A minibinder for a DUF6455 family protein from Paracoccaceae

The target is a DUF6455 family protein from Paracoccaceae; the sequence may be one domain of it.

Target sequence: MFDRFKTVIQRWSQIAEIESLAERDLADLGMSRDQLISLVRLPQDLPDRVEAMGAQHGLTPLALQRDAPTWVELLSTCGHCAQRGRCAKALAQGGAEARAAREFCPNAAEFRALAQRTMAEPALPRAA

Starting binder sequence: SEEQAAELAAVEAQLWRILRRGIRRYLREEQELIDEYKALIRAADGNEAEWLQYQFAQKLKRLNQRAYRDVMREADRVIAEYEARQ

Folding the sequences together gives this model.
Amino acid sequence: MFDRFKTVIQRWSQIAEIESLAERDLADLGMSRDQLISLVRLPQDLPDRVEAMGAQHGLTPLALQRDAPTWVELLSTCGHCAQRGRCAKALAQGGAEARAAREFCPNAAEFRALAQRTMAEPALPRAA
Amino acid sequence: SEEQAAELAAVEAQLWRILRRGIRRYLREEQELIDEYKALIRAADGNEAEWLQYQFAQKLKRLNQRAYRDVMREADRVIAEYEARQ
Repeated sequence: MFDRFKTVIQRWSQIAEIESLAERDLADLGMSRDQLISLVRLPQDLPDRVEAMGAQHGLTPLALQRDAPTWVELLSTCGHCAQRGRCAKALAQGGAEARAAREFCPNAAEFRALAQRTMAEPALPRAA
Repeated sequence: SEEQAAELAAVEAQLWRILRRGIRRYLREEQELIDEYKALIRAADGNEAEWLQYQFAQKLKRLNQRAYRDVMREADRVIAEYEARQ
């Protein structure tokens, strides 16, 4: 009962309203429609997973978020990872299992490069 | 029965009003968020502007999700009350 009403509001829960932002507003925000859609569609749990794996390389959230393109790339790579279940189990176990997960992480090379960069040129804190 | 049909129509009208009110509120809050971030991004340098764009997208997503949840909660209450009378 009321299935038609529920169908209508489920359509709203999709990102259709966000996709229809006016071009003038996007231009004033300095964004393309594709950029906005990509950022909105990132899974909610990706930041936590990237931070947990980054910690296995000795990286703080501040170091991981050194600049927006780097942060978004880490999220994108993790979002396409075929090993997410295996990674999640290893990180939940902690210790040696979490450290071993670094070996199959598709972001491993990027984390290592970022760790070296951070040692040589520490990131300035972002504004609060 | 005619009484049941009239009650169902009244409940459906109430659900439609809930949805319209929720959409109006969302669009108002969306515009406020857009205006806020236009100003912040205009004042920012390149790296700061990119972070503000990321933050805007995350806040807009959360606003949309909250608006949907609020409408659903109110609608589910109305539907549950109707079903309890059946």

All structures and binding outcomes below come from computation; none was measured in the laboratory.

1. The first design carries K38E and V71I. In the parent, Lys38 on the binder's first helix lies against the target's Asp25, Asp28 and Leu29 and forms salt bridges with both aspartates. Val71, on the second helix, rests on the target's Trp12. The binder with K38E and V71I is predicted to underperform the parent by a wide margin, so the parent stays. The model gives no trustworthy placement for the new complex, so new contacts can't be read. A likely reason is charge: Glu38 would bring a negative group towards two target aspartates. V71I is a mild change, but it isn't tested alone.

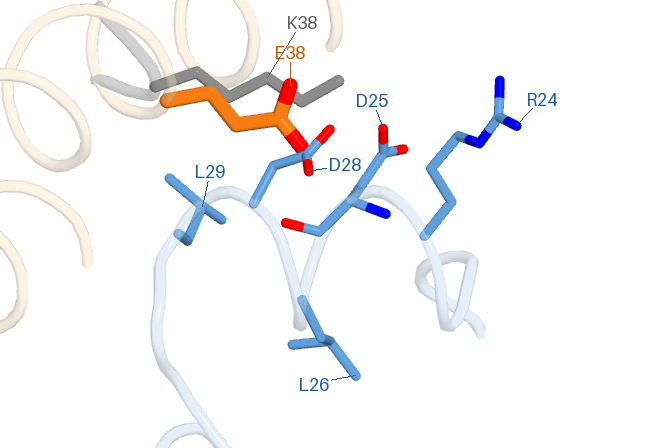
Close-up of K38E laid onto the earlier design's pose, with the old side chain in gray, the new one in orange and the target's Arg24, Asp25, Leu26, Asp28 and Leu29 in blue. Each close-up shows one of several predicted models, with close polar atoms joined by dashes; the text follows the consensus of the predictions, so the two can differ.

2. The next design combines Y37K on helix 1 with Y68R on helix 2. Tyr37 only grazes the target's Leu29, while Tyr68 sits against the target's Ile9 and Ser13. Once the Y37K and Y68R variant is adopted, the binder is expected to hold the target far more loosely. The parent is kept. The predicted pose is too uncertain to show what Lys37 or Arg68 would touch. Both mutations swap an aromatic ring for a long, positively charged chain, but the contacts don't explain which swap matters, or why.

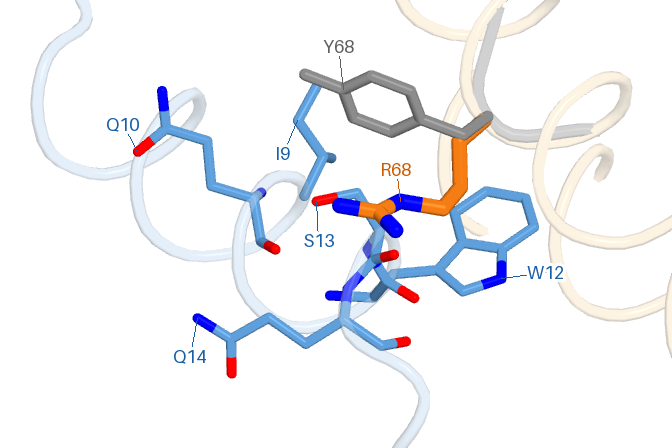
Close-up of Y68R laid onto the earlier design's pose, with the target's Ile9, Gln10, Trp12, Ser13 and Gln14.

3. Three mutations on helix 2 come together: W51M, F56I and A57Y. Trp51 covers a broad patch of the target: Gln65, Asp67, Ala68, Trp71 and Arg126. Phe56 meets the target's Leu21, Leu29 and Leu36, and the small Ala57 touches its Leu39. The W51M, F56I and A57Y variant binds the target much worse, probably, and the parent remains. No reliable arrangement emerges for the new side chains. Met51 is nonpolar but lacks the wide aromatic surface of Trp, which may be part of the loss; the other two mutations could share the blame.

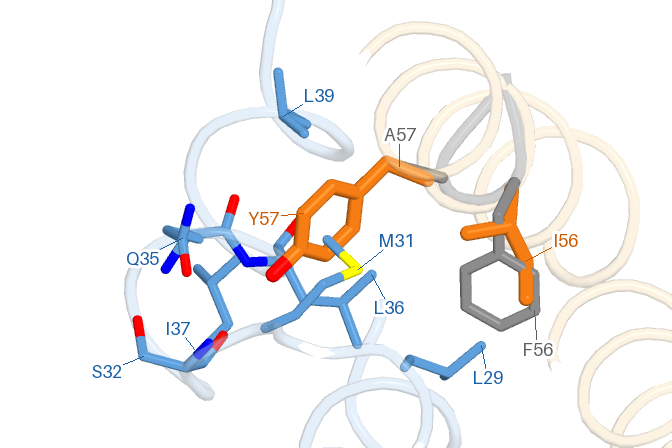
Close-up of A57Y and F56I laid onto the earlier design's pose, with the target's Leu29, Met31, Ser32, Gln35, Leu36, Ile37 and Leu39.

4. This design has E12F on helix 1 and M72F on helix 2. Glu12 lies against the target's Phe2, and Met72 against its Ile9. Should the binder carry E12F and M72F, its affinity for the target is predicted to hold about steady. The parent is not replaced. Phe12 still meets Phe2 and Phe72 still meets Ile9, while the binder's Ala75 loses its contact with the target's Phe5. The preserved contacts probably account for the even result: two added aromatic rings reach no new target residue.

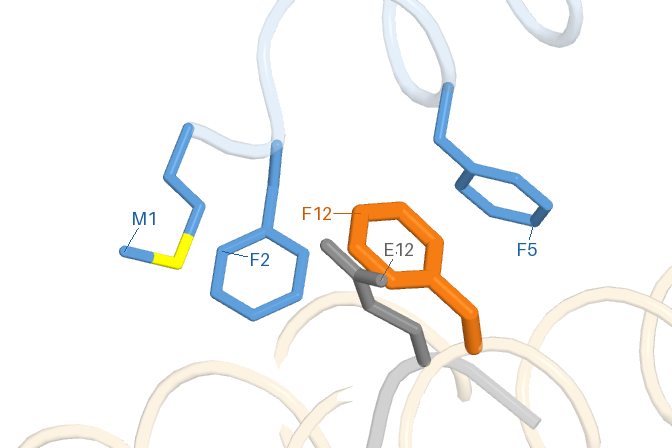
Close-up of E12F, with the target's Met1, Phe2 and Phe5.

5. Two mutations on helix 1 follow, L8E and K38N. Leu8 packs against the target's Phe2, and Lys38 holds its salt bridges to Asp25 and Asp28 while also touching Leu29. For L8E and K38N, the model expects binding to fall sharply, and the parent stays in place. The new complex has no dependable pose. Glu8 would set a charge against a nonpolar ring, and Asn38 can't form the salt bridges that Lys38 makes. Either could contribute, and this design doesn't separate them.

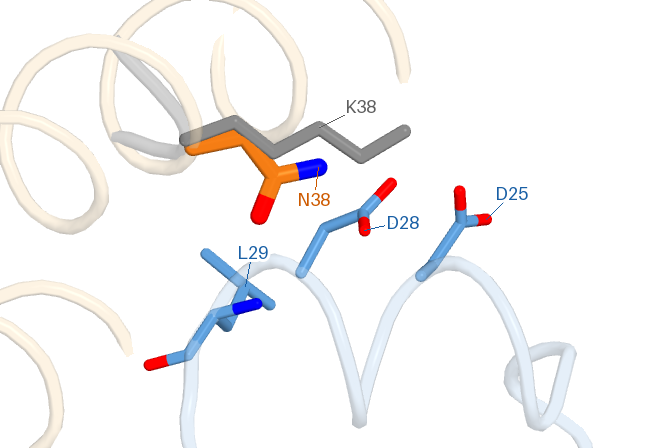
Close-up of K38N laid onto the earlier design's pose, with the target's Asp25, Asp28 and Leu29.

6. Here W16I and I34N change helix 1. Trp16 has only a marginal contact with the target's Phe5, whereas Ile34 rests on the target's Leu21 and Asp25. The binder with W16I and I34N is predicted to underperform the parent by a large margin. The parent carries on. The model can't settle on a pose, so the fate of both contacts is unknown. One plausible factor is polarity: Asn34 is a poorer partner than Ile for the nonpolar Leu21. The part played by Ile16 is unclear.

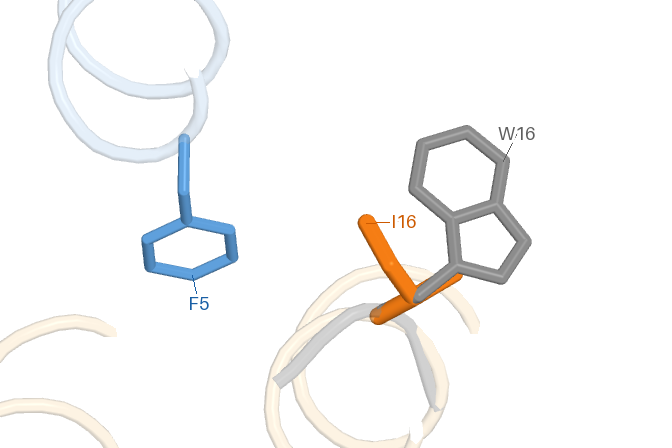
Close-up of W16I laid onto the earlier design's pose, with the target's Phe5.

7. W51S, Q53V and Y68Q all fall on helix 2. Trp51 spans the target's Gln65, Asp67, Ala68, Trp71 and Arg126. The side chain of Gln53 hydrogen-bonds to the backbone of the target's Leu29 and Gly30 and lies on Met31, and Tyr68 meets Ile9 and Ser13. Once the W51S, Q53V and Y68Q variant is adopted, the binder is expected to bind far more loosely, so the parent is retained. The modelled pose is not firm enough to give new contacts. Ser51 is far smaller than Trp, and Val53 has no side-chain group for hydrogen bonding; both losses probably hurt, in unknown shares.

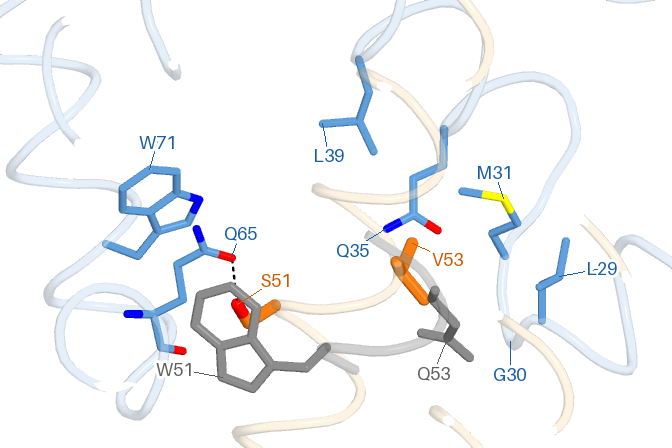
Close-up of W51S and Q53V, with the target's Leu29, Gly30, Met31, Gln35, Leu39, Gln65 and Trp71.

8. K38M on helix 1 is paired with A57Y on helix 2. Lys38 bridges to the target's Asp25 and Asp28 and touches Leu29; Ala57 touches Leu39. The K38M and A57Y variant binds the target much worse, probably. The parent is unchanged. Again the prediction offers no pose to rely on. Met38 keeps a long chain but gives up the positive charge, and Tyr57 puts a large ring where a methyl group was. Crowding at position 57 is a possible reason, though the two mutations can't be told apart.

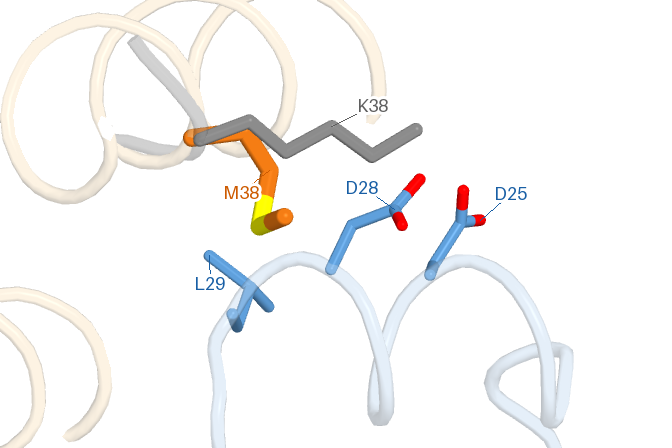
Close-up of K38M laid onto the earlier design's pose, with the target's Asp25, Asp28 and Leu29.

9. L15F on helix 1 joins Y68S on helix 2. Leu15 packs against the target's Phe2 and Phe5, and Tyr68 against its Ile9 and Ser13. Should the binder carry L15F and Y68S, its affinity for the target is predicted to stay about the same, and the parent is kept. Phe15 now meets Phe5 and Ile9, while Ser68 makes only glancing contact with Ile9, Trp12 and Ser13. Elsewhere, the binder's Glu12 reaches Phe5, Asn64 hydrogen-bonds to Ser13 and Val71 reaches Ile9. Val11 loses Phe2, Leu19 loses Phe5, and Lys61 loses its hydrogen bond to the backbone of Val40. Gains and losses may simply offset each other.

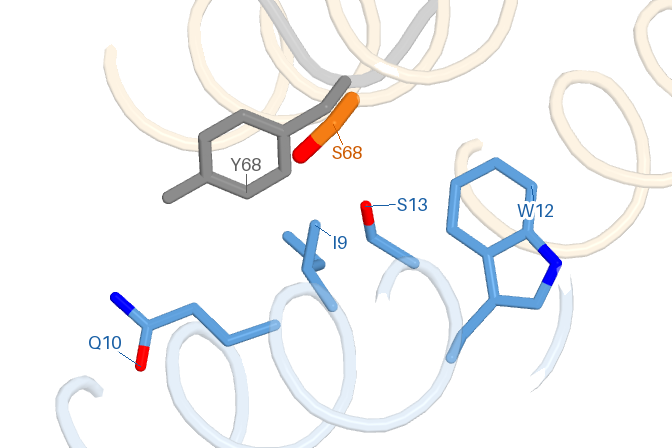
Close-up of Y68S, with the target's Ile9, Gln10, Trp12 and Ser13.

10. This design tests K38Y on helix 1 with Y54W on helix 2. Lys38 makes its salt bridges to the target's Asp25 and Asp28 and touches Leu29. Tyr54 packs on the target's Leu39 and Trp71 and hydrogen-bonds to Trp71. For K38Y and Y54W, the model expects binding to fall by a large amount, and the parent stands. No new contacts can be trusted. Tyr38 lacks the positive charge that pairs with the aspartates, which may matter, but the bulkier Trp54 could equally be at fault.

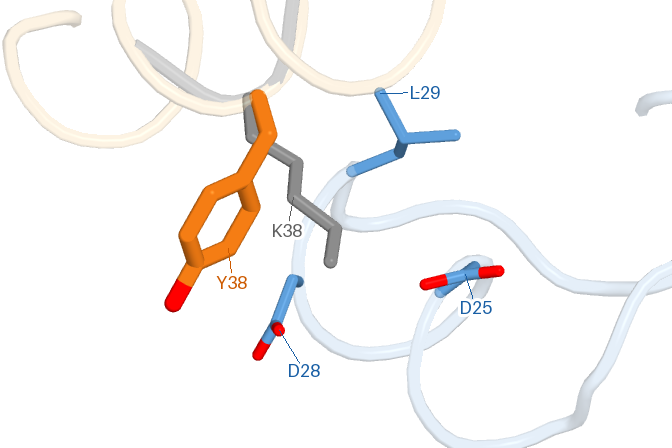
Close-up of K38Y laid onto the earlier design's pose, with the target's Asp25, Asp28 and Leu29.

11. Three mutations arrive together: I23K and E30D on helix 1, and Y68K on helix 2. Ile23 packs on the target's Trp12, Glu30 on its Leu21, and Tyr68 on its Ile9 and Ser13. The binder with I23K, E30D and Y68K is predicted to outbind the parent, and it becomes the new parent. Lys23 still lies on Trp12. Lys68 also touches Trp12 and hydrogen-bonds to its backbone. The binder's Tyr26 gains a hydrogen bond to Glu17, and the backbone of Leu60 gains one to Gln14. Against this, Asp30 and Asp35 sit near the like-charged Glu17 and Asp25, Ile34 and Phe56 leave Leu21, and Lys61 loses its bond to the backbone of Val40. The added hydrogen bonds may outweigh these costs, but no single mutation earns the credit.

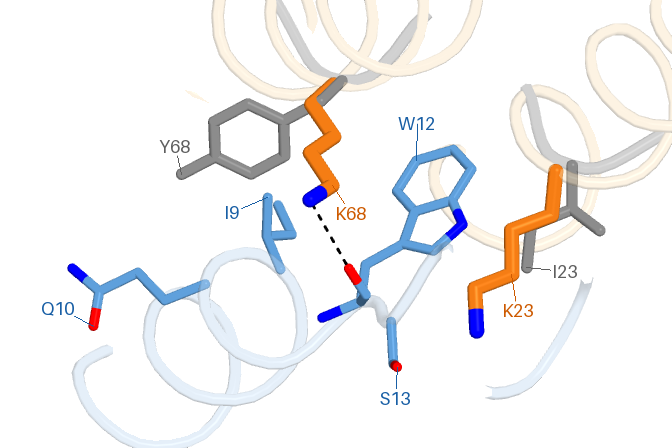
Close-up of Y68K and I23K, with the target's Ile9, Gln10, Trp12 and Ser13.

12. On the new parent, K38I changes helix 1 and I79R changes helix 2. Lys38 contacts the target's Asp25, Asp28 and Leu29, with salt bridges to the aspartates; Ile79 packs on Phe2. Once the K38I and I79R variant is adopted, the binder is expected to bind the target about as before, and the parent remains. Ile38 still touches all three residues, and Arg79 still touches Phe2. Glu12 and Leu15 gain Met1, while Leu8 loses Phe2 and Tyr82 loses Met1. The binder's Arg42 forms a new salt bridge with Asp28, which may partly make up for the charge lost at position 38.

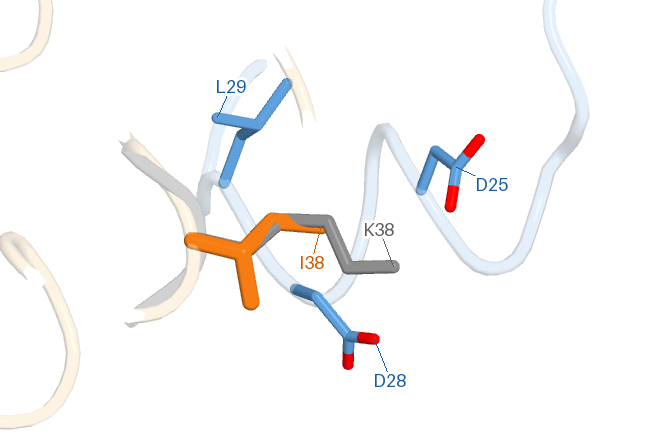
Close-up of K38I, with the target's Asp25, Asp28 and Leu29.

13. Neighbors on helix 2 change in A57R and Q58K. Ala57 touches the target's Leu39, and the side chain of Gln58 hydrogen-bonds to the backbone of that same residue. The A57R and Q58K variant binds the target worse, probably, and the parent is kept. Arg57 spreads over Met31, Leu36 and Leu39 and hydrogen-bonds to the backbone of Gln35, yet Lys58 barely reaches Leu39. Tyr54 gains Val72, Leu60 loses Leu36, and Asp30 no longer sits close to Glu17. Placing a long charged chain among nonpolar target side chains may cost more than its new contacts return.

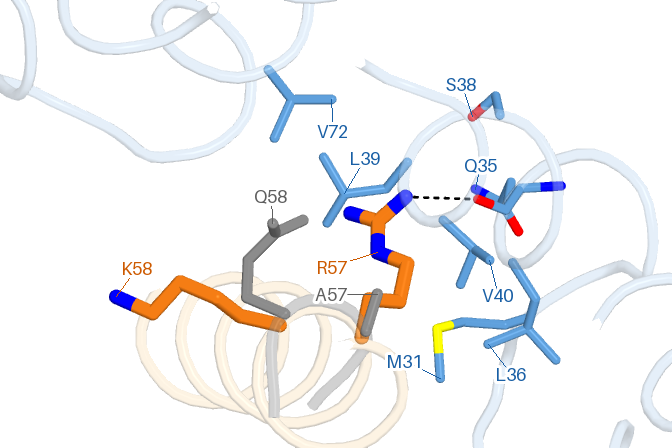
Close-up of A57R and Q58K, with the target's Met31, Gln35, Leu36, Ser38, Leu39, Val40 and Val72.

14. I41A on helix 1 comes with A57D on helix 2. Ile41 packs against the target's Leu29, and Ala57 against its Leu39. Should the binder carry I41A and A57D, its affinity for the target is predicted to fall steeply. The parent holds its place. The complex can't be placed with confidence. Ala41 offers less nonpolar surface to Leu29, and Asp57 would bring a negative charge to the nonpolar Leu39. Both are reasonable suspects, and neither is isolated.

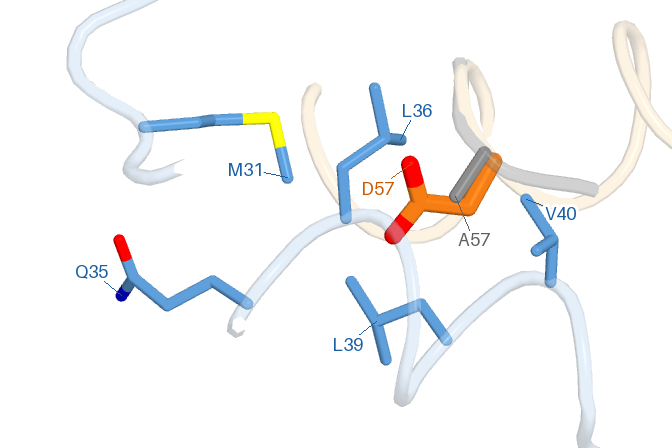
Close-up of A57D laid onto the earlier design's pose, with the target's Met31, Gln35, Leu36, Leu39 and Val40.

15. This design has E12R and L27R on helix 1 and Q65H on helix 2. Glu12 lies on the target's Phe2, Leu27 lies against Glu17, and Gln65 hydrogen-bonds to Gln44. For E12R, L27R and Q65H, the model expects binding to hold roughly level, so the parent is not replaced. Arg27 forms a salt bridge with Glu17, a natural pairing of opposite charges. Arg12, however, only skims Phe2, and His65 has no lasting target contact. Tyr26 also loses its hydrogen bond to Glu17, and Tyr82 its contact with Met1. The new salt bridge is probably offset by these losses.

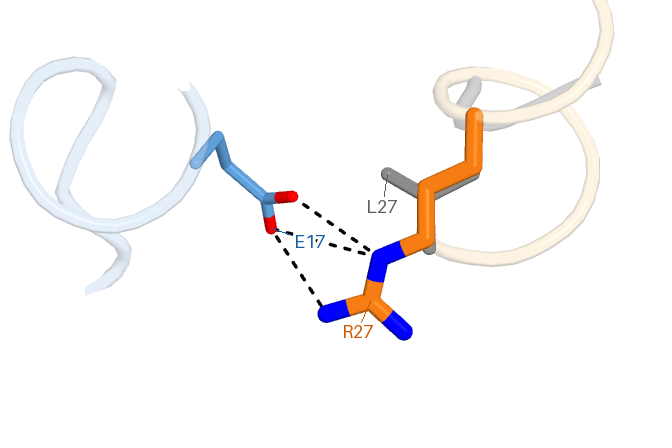
Close-up of L27R, with the target's Glu17.

16. Helix 2 takes A67Y and I79V. Ala67 touches the target's Trp12, and Ile79 touches its Phe2. The binder with A67Y and I79V is predicted to match the parent, more or less, and the parent stays. Val79 keeps Phe2, but Tyr67 finds no stable target partner. Leu19 loses Trp12, Gln65 loses its hydrogen bond to Gln44, and Tyr82 loses Met1. These contacts, mostly losses, don't explain why the predicted binding holds.

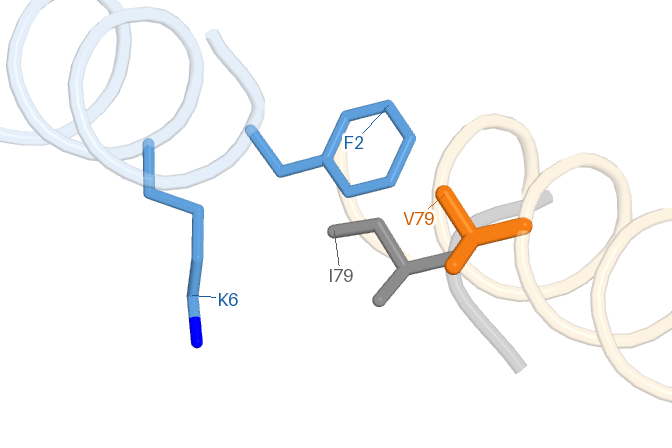
Close-up of I79V, with the target's Phe2 and Lys6.

17. L19Y on helix 1 is tried with K61M on helix 2. Leu19 packs on the target's Phe5 and Trp12. Lys61 packs on Val40, and its side chain hydrogen-bonds to the backbone of Leu42. Once the L19Y and K61M variant is adopted, the binder is expected to bind about as before, and the parent is retained. Tyr19 reaches Phe5, Val8, Ile9 and Trp12, and Met61 lies on Val40 and Gln44. Lys23 gains a salt bridge with Glu17. Hydrogen bonds disappear from Tyr26 to Glu17, from Gln58 to the backbone of Leu39, and from Gln65 to Gln44. Wider nonpolar contact may be balancing lost polar contact.

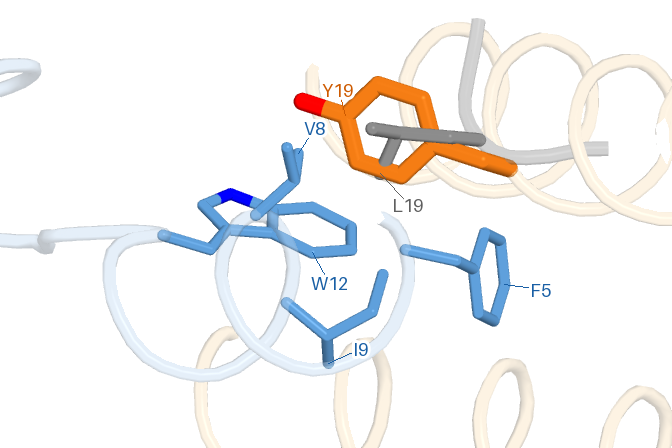
Close-up of L19Y, with the target's Phe5, Val8, Ile9 and Trp12.

18. Adjacent residues on helix 2 change in K61Q and R62N. Lys61 packs on the target's Val40 and hydrogen-bonds to the backbone of Leu42, while Arg62 has no steady target contact. The K61Q and R62N variant binds the target better, probably, and it becomes the new parent. The side chain of Gln61 hydrogen-bonds to the backbone of Val40 and Leu42 and to Gln44, on which it also packs. Asn62 adds another hydrogen bond to Gln44. Lys38 no longer packs on Asp25, Gln58 loses its bond to the backbone of Leu39, and Asp35 moves out of range of Asp25. Short, uncharged polar side chains seem to suit this polar spot, though the two mutations share the credit.

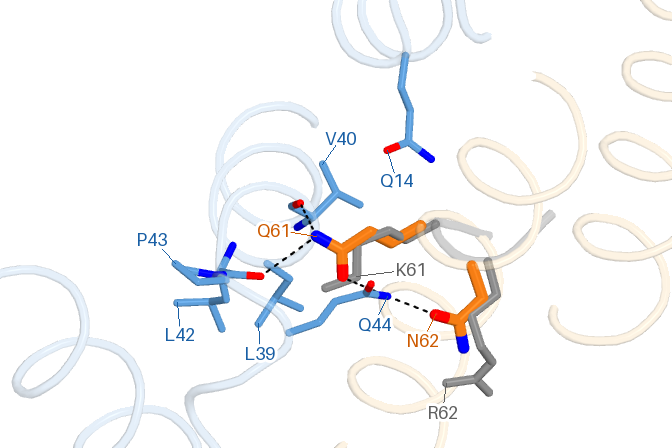
Close-up of K61Q and R62N, with the target's Gln14, Leu39, Val40, Leu42, Pro43 and Gln44.

19. D30W on helix 1 is combined with K68Y on helix 2, which restores the starting residue at position 68. Asp30 has no steady target contact in the parent; Lys68 packs on the target's Trp12 and hydrogen-bonds to its backbone. Should the binder carry D30W and K68Y, its affinity for the target is predicted to rise, and this design becomes the parent. Trp30 covers Glu17, Ile18 and Leu21, while Tyr68 packs on Ile9 and Trp12. Lys23 gains a salt bridge with Glu17, Leu27 touches Glu17, and Ile34 returns to Leu21. Tyr26 loses its hydrogen bond to Glu17, and Met72 and Asp76 lose contact with the target's Lys6. Extra aromatic surface is the likely benefit, with the two mutations unseparated.

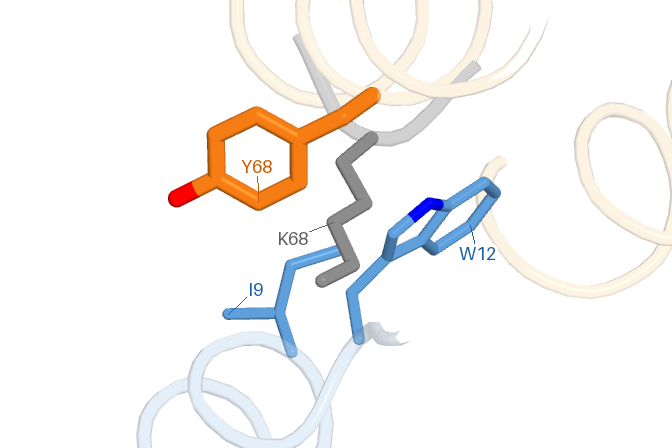
Close-up of K68Y, with the target's Ile9 and Trp12.

This last design is the overall best, and its predicted binding is far better than that of the start. It differs from the start by I23K, E30W, K61Q and R62N.

Final binder sequence: SEEQAAELAAVEAQLWRILRRGKRRYLREWQELIDEYKALIRAADGNEAEWLQYQFAQKLQNLNQRAYRDVMREADRVIAEYEARQ

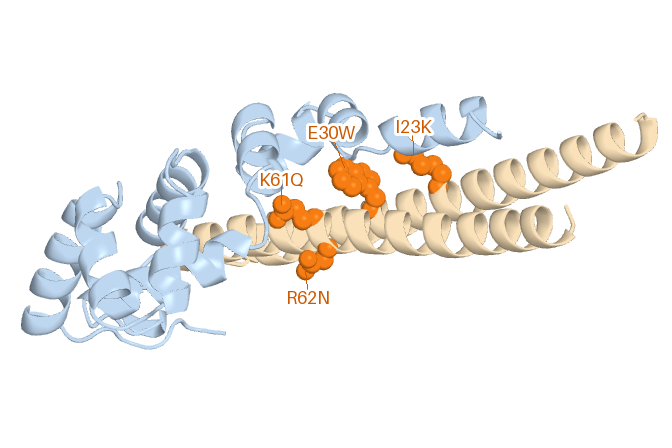
The whole final complex, with the target in pale blue, the binder in pale orange and the side chains that differ from the start as orange spheres.

What this target wants from a binder, as far as the predictions show, is two helices offering mostly nonpolar surface, with polar groups at a few defined places. On helix 1, positions 8, 15 and 19 face the target's Phe2, Phe5 and Trp12, and favor nonpolar or aromatic side chains. Positions 34 and 41 meet Leu21 and Leu29 and also appear to want nonpolar bulk. Position 30 does well with Trp over Ile18 and Leu21, and Lys23 can pair with Glu17. Position 38 favors Lys beside Asp25 and Asp28: designs with Glu, Asn, Met or Tyr there all fall, each alongside another mutation, yet Ile holds in one design where Arg42 reaches Asp28.

On helix 2, Trp51 is best kept, since both designs that replace it lose heavily. Gln53 is worth keeping for its hydrogen bonds to the target's backbone. Position 57 favors small Ala; Tyr, Arg and Asp all appear in weaker designs, never alone. Gln61 and Asn62 suit the polar surroundings of Gln44. Position 68 is less clear: Tyr and Lys both appear in improved designs and Ser in an even one, while Arg and Gln appear only in much weaker combinations. Positions 12 and 79, at the Phe2 end, tolerate varied side chains.

The predictions advise against negative charge near Asp25 and Asp28, bulk or charge at position 57, and the loss of broad aromatic surface at position 51. Because mutations were always made in groups, these remain leanings rather than rules.